The target is the flagellar export chaperone FlgN from Bacterioplanoides.

Target sequence: MPDISTTFAQLLISELQVTQSLHQLLEQELAAFRNRELKPLADLQQQKSQLLSTLQSQSRQRLDWMTQEQLPHSRDCLLRPEFADQNEIKTLWQQLADSYSANQHLSEVLSEMVLKARKSTIDQLNILRGKQNDPQLYSATGKARGLNRGSGYTTA

Starting minibinder: MDEELYKIFKEYAEELKEAEDIDEAEEVFEDFERWFDRYIRELKEIDFFEFLGGFPFSQALILYYLLIIAFIKKKVKKKKKKKKKKKK

Predicted complex (target, then binder):
Amino acid sequence: MPDISTTFAQLLISELQVTQSLHQLLEQELAAFRNRELKPLADLQQQKSQLLSTLQSQSRQRLDWMTQEQLPHSRDCLLRPEFADQNEIKTLWQQLADSYSANQHLSEVLSEMVLKARKSTIDQLNILRGKQNDPQLYSATGKARGLNRGSGYTTA
Amino acid sequence: MDEELYKIFKEYAEELKEAEDIDEAEEVFEDFERWFDRYIRELKEIDFFEFLGGFPFSQALILYYLLIIAFIKKKVKKKKKKKKKKKK
């Protein structure tokens, strides 16, 4: 029967591997978008959906296990006495946190690039539909009413 | 949930591709826009979304942009077909 440290390490390693695969995919998306290569960008989306579904499942599994073991869902989980001499657990936790942070940054860059490109494309679409300019349709920040500014979703 | 987003995007993309005229294509795209607005509102209410750092939101924006491009290409293609038929 694995002890608490062995199980935690296994969960952290599995989740970290998925976050690292996601990081590589986000880099490919950024490169494709910067080079105006829409086909490669579209081709990546199925794999992205699979990675995000896997990450959601593994994150839920880790959180449920931490709850079961009465570990807080924060860095404070590292204060548990069984982890005092466990440099591996502390290293894995930090690597996972750093990987999430890096992926969040890339996702934010991608989102901003898409929103800017979308504004120009929507203007073209409105001309094709015969609609006149509607200056209240989009703000200077590029966020539409349906995409909500600052309240669209909360970050972790 | 994220596999659901991509699956629904593919369904709309296929419907758009199979549309036989511009009015049908417009209806398909407007249906997608209404669905997308609803999806984004619901996405904001899921606690795991905060924990995942917004990755599904970023993908949703990319997929929306790709469908806009596909719709514009469909409208341009249909206009070119009309020109060629008039020439005959």

All structures and binding outcomes described here come from computation, and none has been measured.

The first mutant changes Q to L at binder position 59 and ranks far lower than the starting design. Q59, in the binder's third helix, hydrogen-bonds to the backbone of the target's Q45 and to Q45 and S49, while lying against K48 and L52. Leucine's side chain cannot form such bonds, and the model no longer places the binder with confidence.

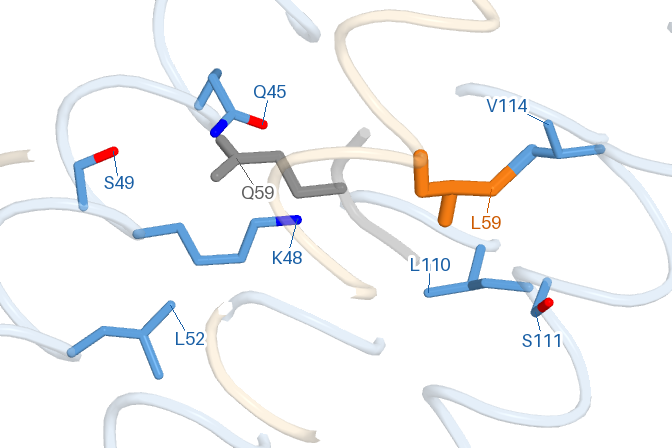
Q to L at position 59 near target Q45, K48, S49 and L52, with the old side chain gray, the new one orange and target residues blue. In every panel, a dashed line is a polar contact in that particular model; the text follows the consensus of the predictions, so the two can differ.

With Q to M at position 59, the binder is again far less likely to bind, by the model. No reliable arrangement emerges, although methionine is flexible and close to glutamine in length. Both substitutions remove the amide, which suggests that this site needs hydrogen bonding as well as a fit in shape. The starting sequence remains the working design.

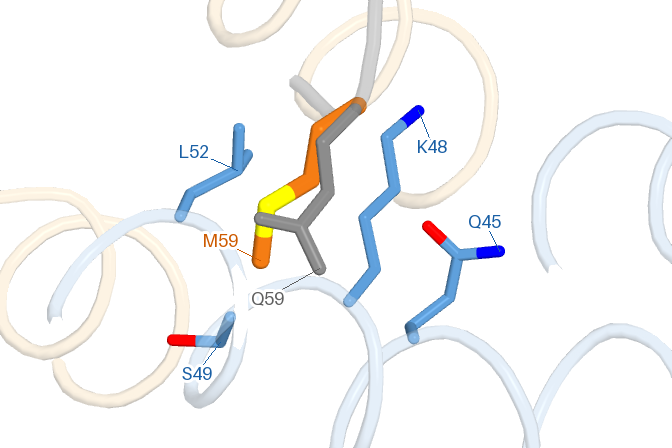
Q to M at position 59, with target Q45, K48, S49 and L52.

Changing E to Q at position 26 and E to F at position 33 gives a far lower rank. Both glutamates, in the second helix, form salt bridges with the target's R129, and without them the placement is uncertain. Removing the negative charge that faces this arginine is a plausible cause, though the share of each change is unknown.

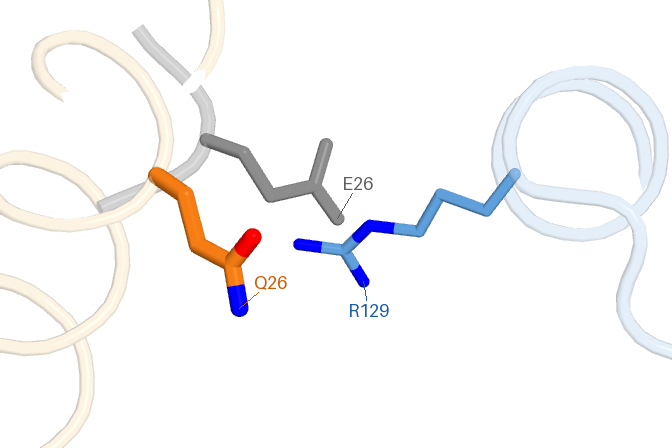
E to Q at position 26 beside target R129, with the mutant overlaid on the earlier design's pose.

The next mutant combines E to L at position 3 with F to E at position 57, and the model finds it far more likely to bind. In the first helix, E3 touches the target's S53, whereas L3 also reaches L52 and Q56, plausibly giving the target's leucine a better nonpolar neighbor. In the third helix, F57 only grazes target L147 and E57 has no lasting partner, so this change may simply put a charge where solvent can reach it. The binder repositions, its E30 pairing with target R129 and its L52 meeting target Y100, while D2 loses its contacts. Neither change can take sole credit, and both enter the working design.

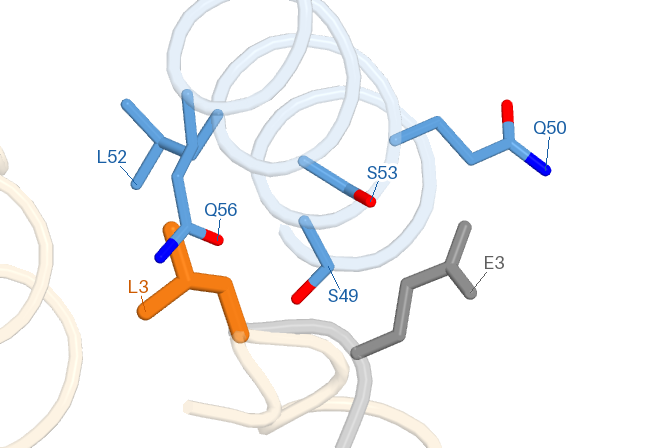
E to L at position 3, with target S49, Q50, L52, S53 and Q56.

I to E at position 68 leaves the rank about level with the working design. I68, in the third helix, rests against the target's R118, T121, I122 and L125. Glutamate keeps only R118, but forms a salt bridge with it. As the binder moves, its I69 gains target T121, while F29 and E30 lose their contacts. The gains and losses seem to cancel, and the change is not kept.

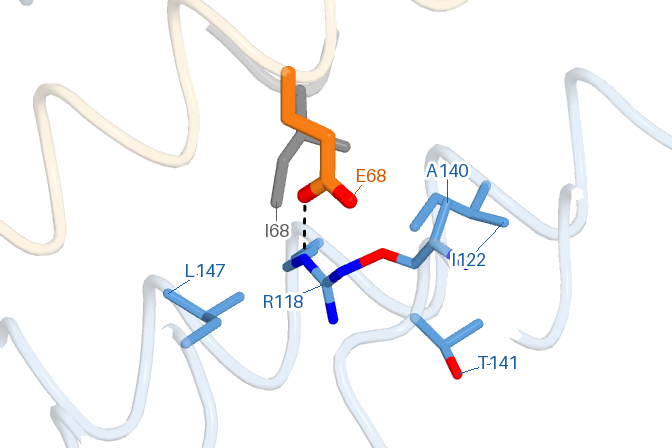
I to E at position 68 near target R118 and I122, with the old binder superimposed on the new pose.

A mutant with E to K at position 27, I to L at position 72 and K to M at position 75 is about as likely to bind as the working design, by the model. Position 27 has no regular partner either way. L72 retains the target's Q124 and L125 but gives up T121 and L128. M75 trades a hydrogen bond to the backbone of target L128 for contact with R129, while binder F29 and E33 part from that arginine. This end of the third helix appears tolerant, but none of the changes is carried forward.

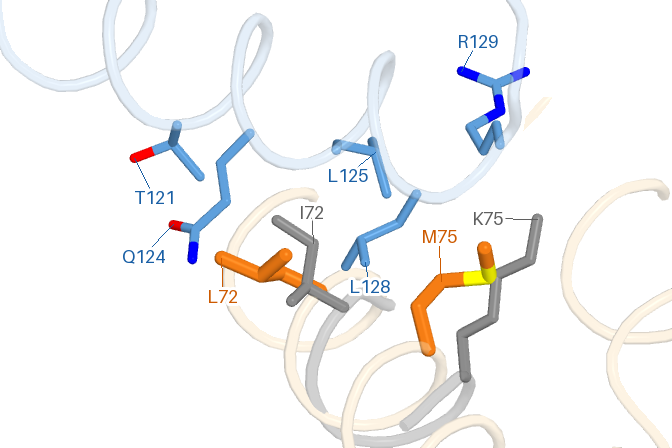
I to L at position 72 and K to M at position 75, with target T121, Q124, L125, L128 and R129.

Y to F at position 6, F to R at position 51 and I to T at position 62 together rank lower. F6, in the first helix, stays against the target's Q45 and Q46, and touches S49 without the former backbone hydrogen bond. Position 51 has no stable contact before or after. T62 still meets target L41, though a smaller, polar side chain probably suits that leucine less well. The binder also shifts and its L52 leaves target Y100, so the cost cannot be assigned to one change.

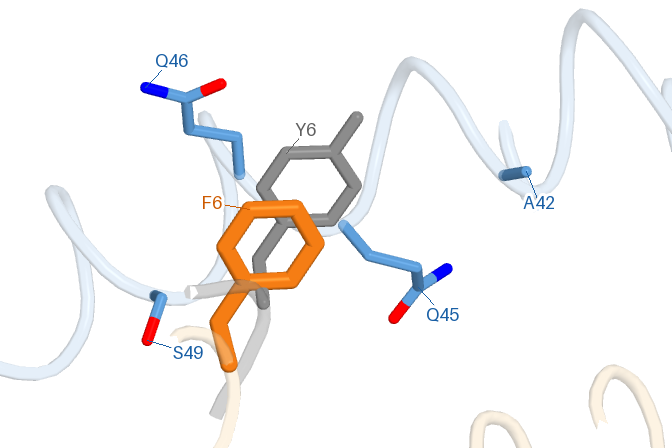
Y to F at position 6, with target A42, Q45, Q46 and S49.

The model rates K to W at position 44, paired with P to M at position 56, as less likely to bind. Neither residue at position 44, in the second helix, holds onto the target, and position 56, in the third, only brushes it in both forms. The direct contacts therefore explain little. The binder does move, separating its L3 from target L52, S53 and Q56, perhaps because replacing the rigid proline alters the helix.

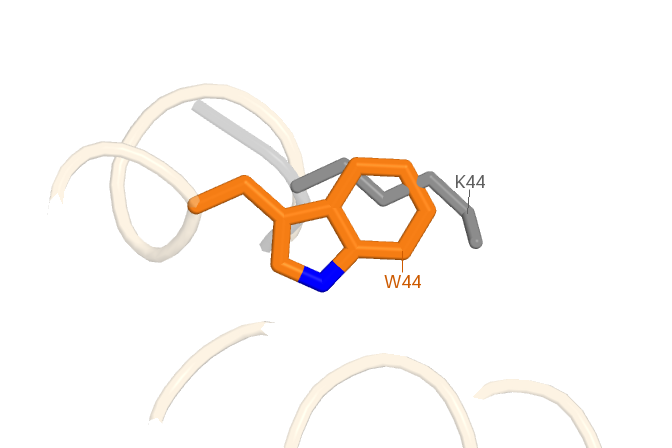
K to W at position 44, with the old binder superimposed on the new pose and no target residue near enough to draw.

The rank also falls for Y to H at position 6 with F to M at position 48. H6 keeps the target's Q45 and Q46 and hydrogen-bonds to S49. In the loop before the third helix, M48 reaches target Q56, S59, R60 and L63, where F48 has no consistent partner. However, binder E30 and E33 lose their salt bridges to target R129, and K75 brings a like charge close to it. These less favorable charge interactions may outweigh the added packing.

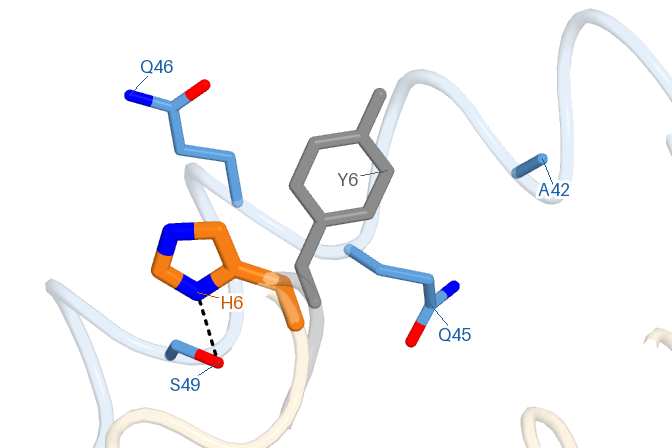
Y to H at position 6, with target A42, Q45, Q46 and S49.

F to N at position 29 ranks far lower. F29, in the second helix, lies against the target's L125 and R129, but the small, polar asparagine engages neither, and binder E30 and E33 lose their salt bridges too. Since F29 also loses these contacts in the position 68 mutant without a drop in rank, the ring may additionally matter for holding the binder's own helices together.

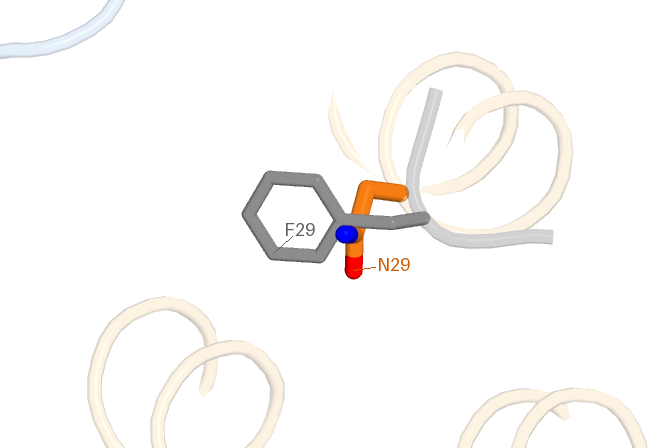
F to N at position 29, with the old binder overlaid on the new pose and no target residue within drawing range.

Combining S to M at position 58, Y to V at position 64 and K to I at position 75 makes the binder far less likely to bind, by the model. Its placement becomes unreliable. In the working design, S58 hydrogen-bonds to the target's S107 and S111, Y64 skims R118, and K75 bonds to the backbone of L128. A bulky methionine among the serines is the natural suspect, especially as K75 was replaced earlier without evident harm, but it is not tested alone.

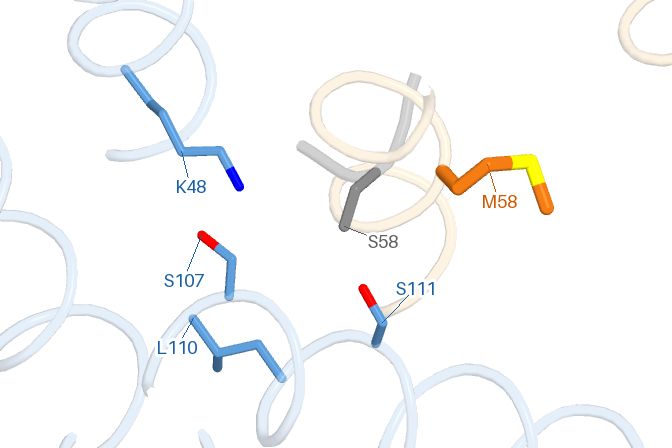
S to M at position 58, with target K48, S107, L110 and S111.

After E to D at position 33, the design ranks lower. E33 forms a salt bridge with the target's R129 and touches L137, whereas aspartate, with the same charge on a shorter chain, holds neither. Reach may matter here, but an earlier mutant loses this bridge at no apparent cost. The accompanying movement, which takes binder L3 away from target L52, S53 and Q56, may contribute.

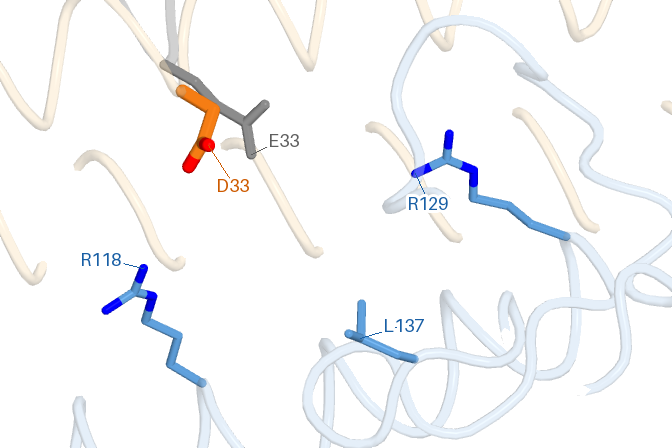
E to D at position 33, with target R118, R129 and L137.

A mutant carrying D to A at position 2, G to R at position 53 and I to L at position 68 ranks higher. Where D2 has no persistent contact, A2 sits against the target's S49 and forms a backbone hydrogen bond with it. R53, like the glycine, has no regular partner, though it may stabilize the third helix. L68 keeps only target T121. The binder resettles, bringing its F49 to target R60, F51 to Q104 and L61 to S111, while F29 loses its contacts. The benefit may lie in this overall fit, and all three changes join the working design.

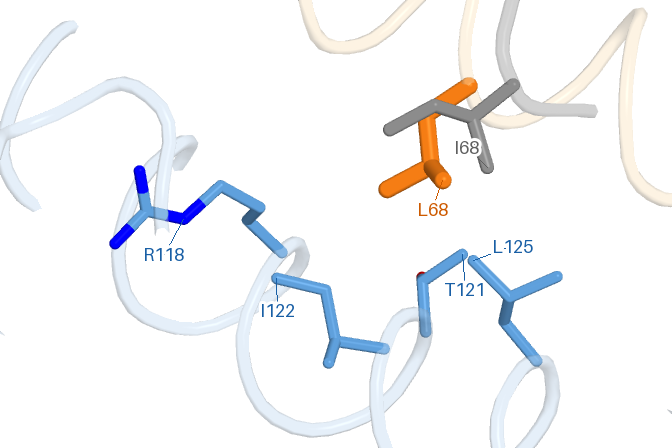
I to L at position 68, with target R118, T121, I122 and L125.

L to Q at position 63 leaves the binder far less likely to bind, by the model. L63, in the third helix, rests against the target's Q45, the same residue that binder Q59 bonds to. With glutamine there, no dependable complex is predicted. A nonpolar side chain may be needed to shelter those hydrogen bonds or to support the binder's fold.

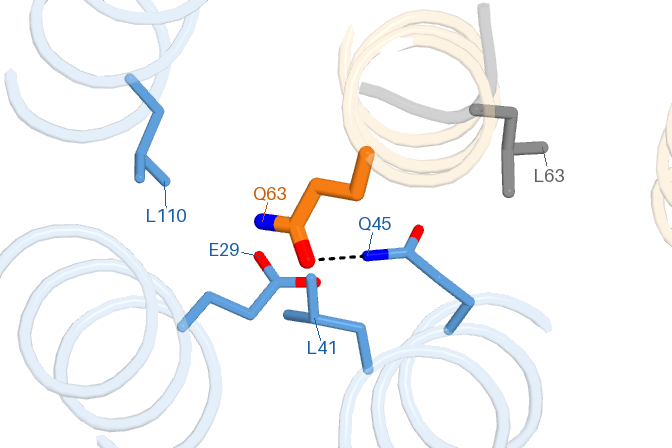
L to Q at position 63, with target E29, L41, Q45 and L110.

Made alone, F to M at position 48 ranks higher and is kept. F48 leans on the target's Q56, which M48 scarcely reaches, while binder L68 regains target R118. These small differences do not clearly explain the gain. The result hints that histidine at position 6 caused the earlier pair's decline, although the surrounding sequence has since changed.

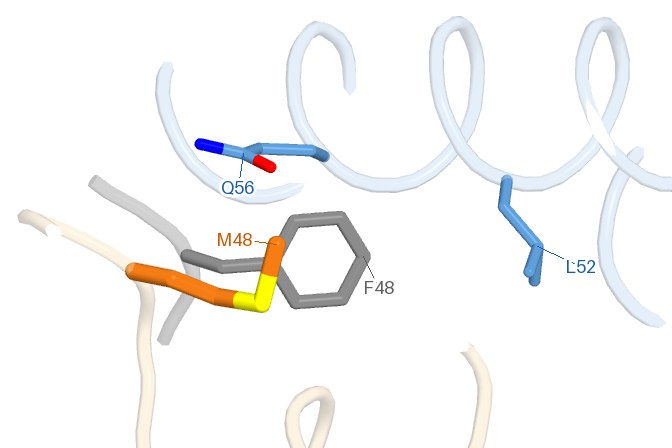
F to M at position 48, with target L52 and Q56.

This mutant is the best design overall. It carries A2, L3, M48, R53, E57 and L68, ranks far higher than the start, and has a confidently predicted interface.

Final sequence: MALELYKIFKEYAEELKEAEDIDEAEEVFEDFERWFDRYIRELKEIDMFEFLRGFPESQALILYYLLLIAFIKKKVKKKKKKKKKKKK

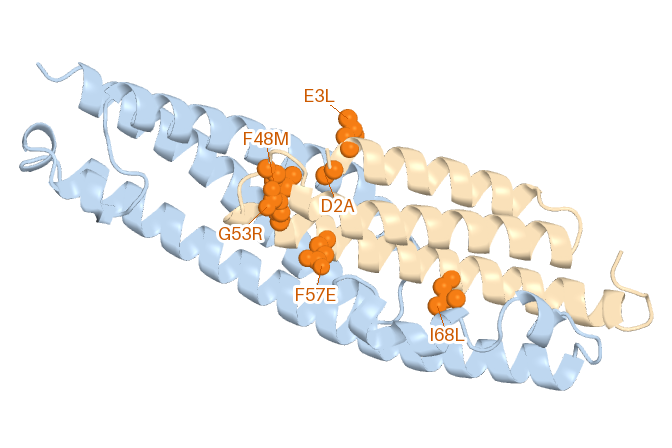
The whole final complex, with the target pale blue, the binder pale orange and side chains that differ from the start as orange spheres.

The predictions favor a binder whose third helix lays nonpolar side chains along FlgN, with precise polar contacts among them. Binder F55 sits among the target's L22, L52, Y100 and neighbors, and Y65 against F33, L38 and V114, though neither is varied here. The clearest preferences are glutamine at position 59, bonding to target Q45 and S49, leucine at 63 and phenylalanine at 29. Evidence from combined changes also supports a small hydroxyl at 58 for target S107 and S111, alanine and leucine at 2 and 3 near S49, and glutamates at 26 and 33 on the side facing R129. Methionine is favored at 48, while 68, 72 and 75 allow some variety. The predictions argue against making 59 nonpolar, making 29 or 63 polar, shortening E33, or removing both of those glutamates at once.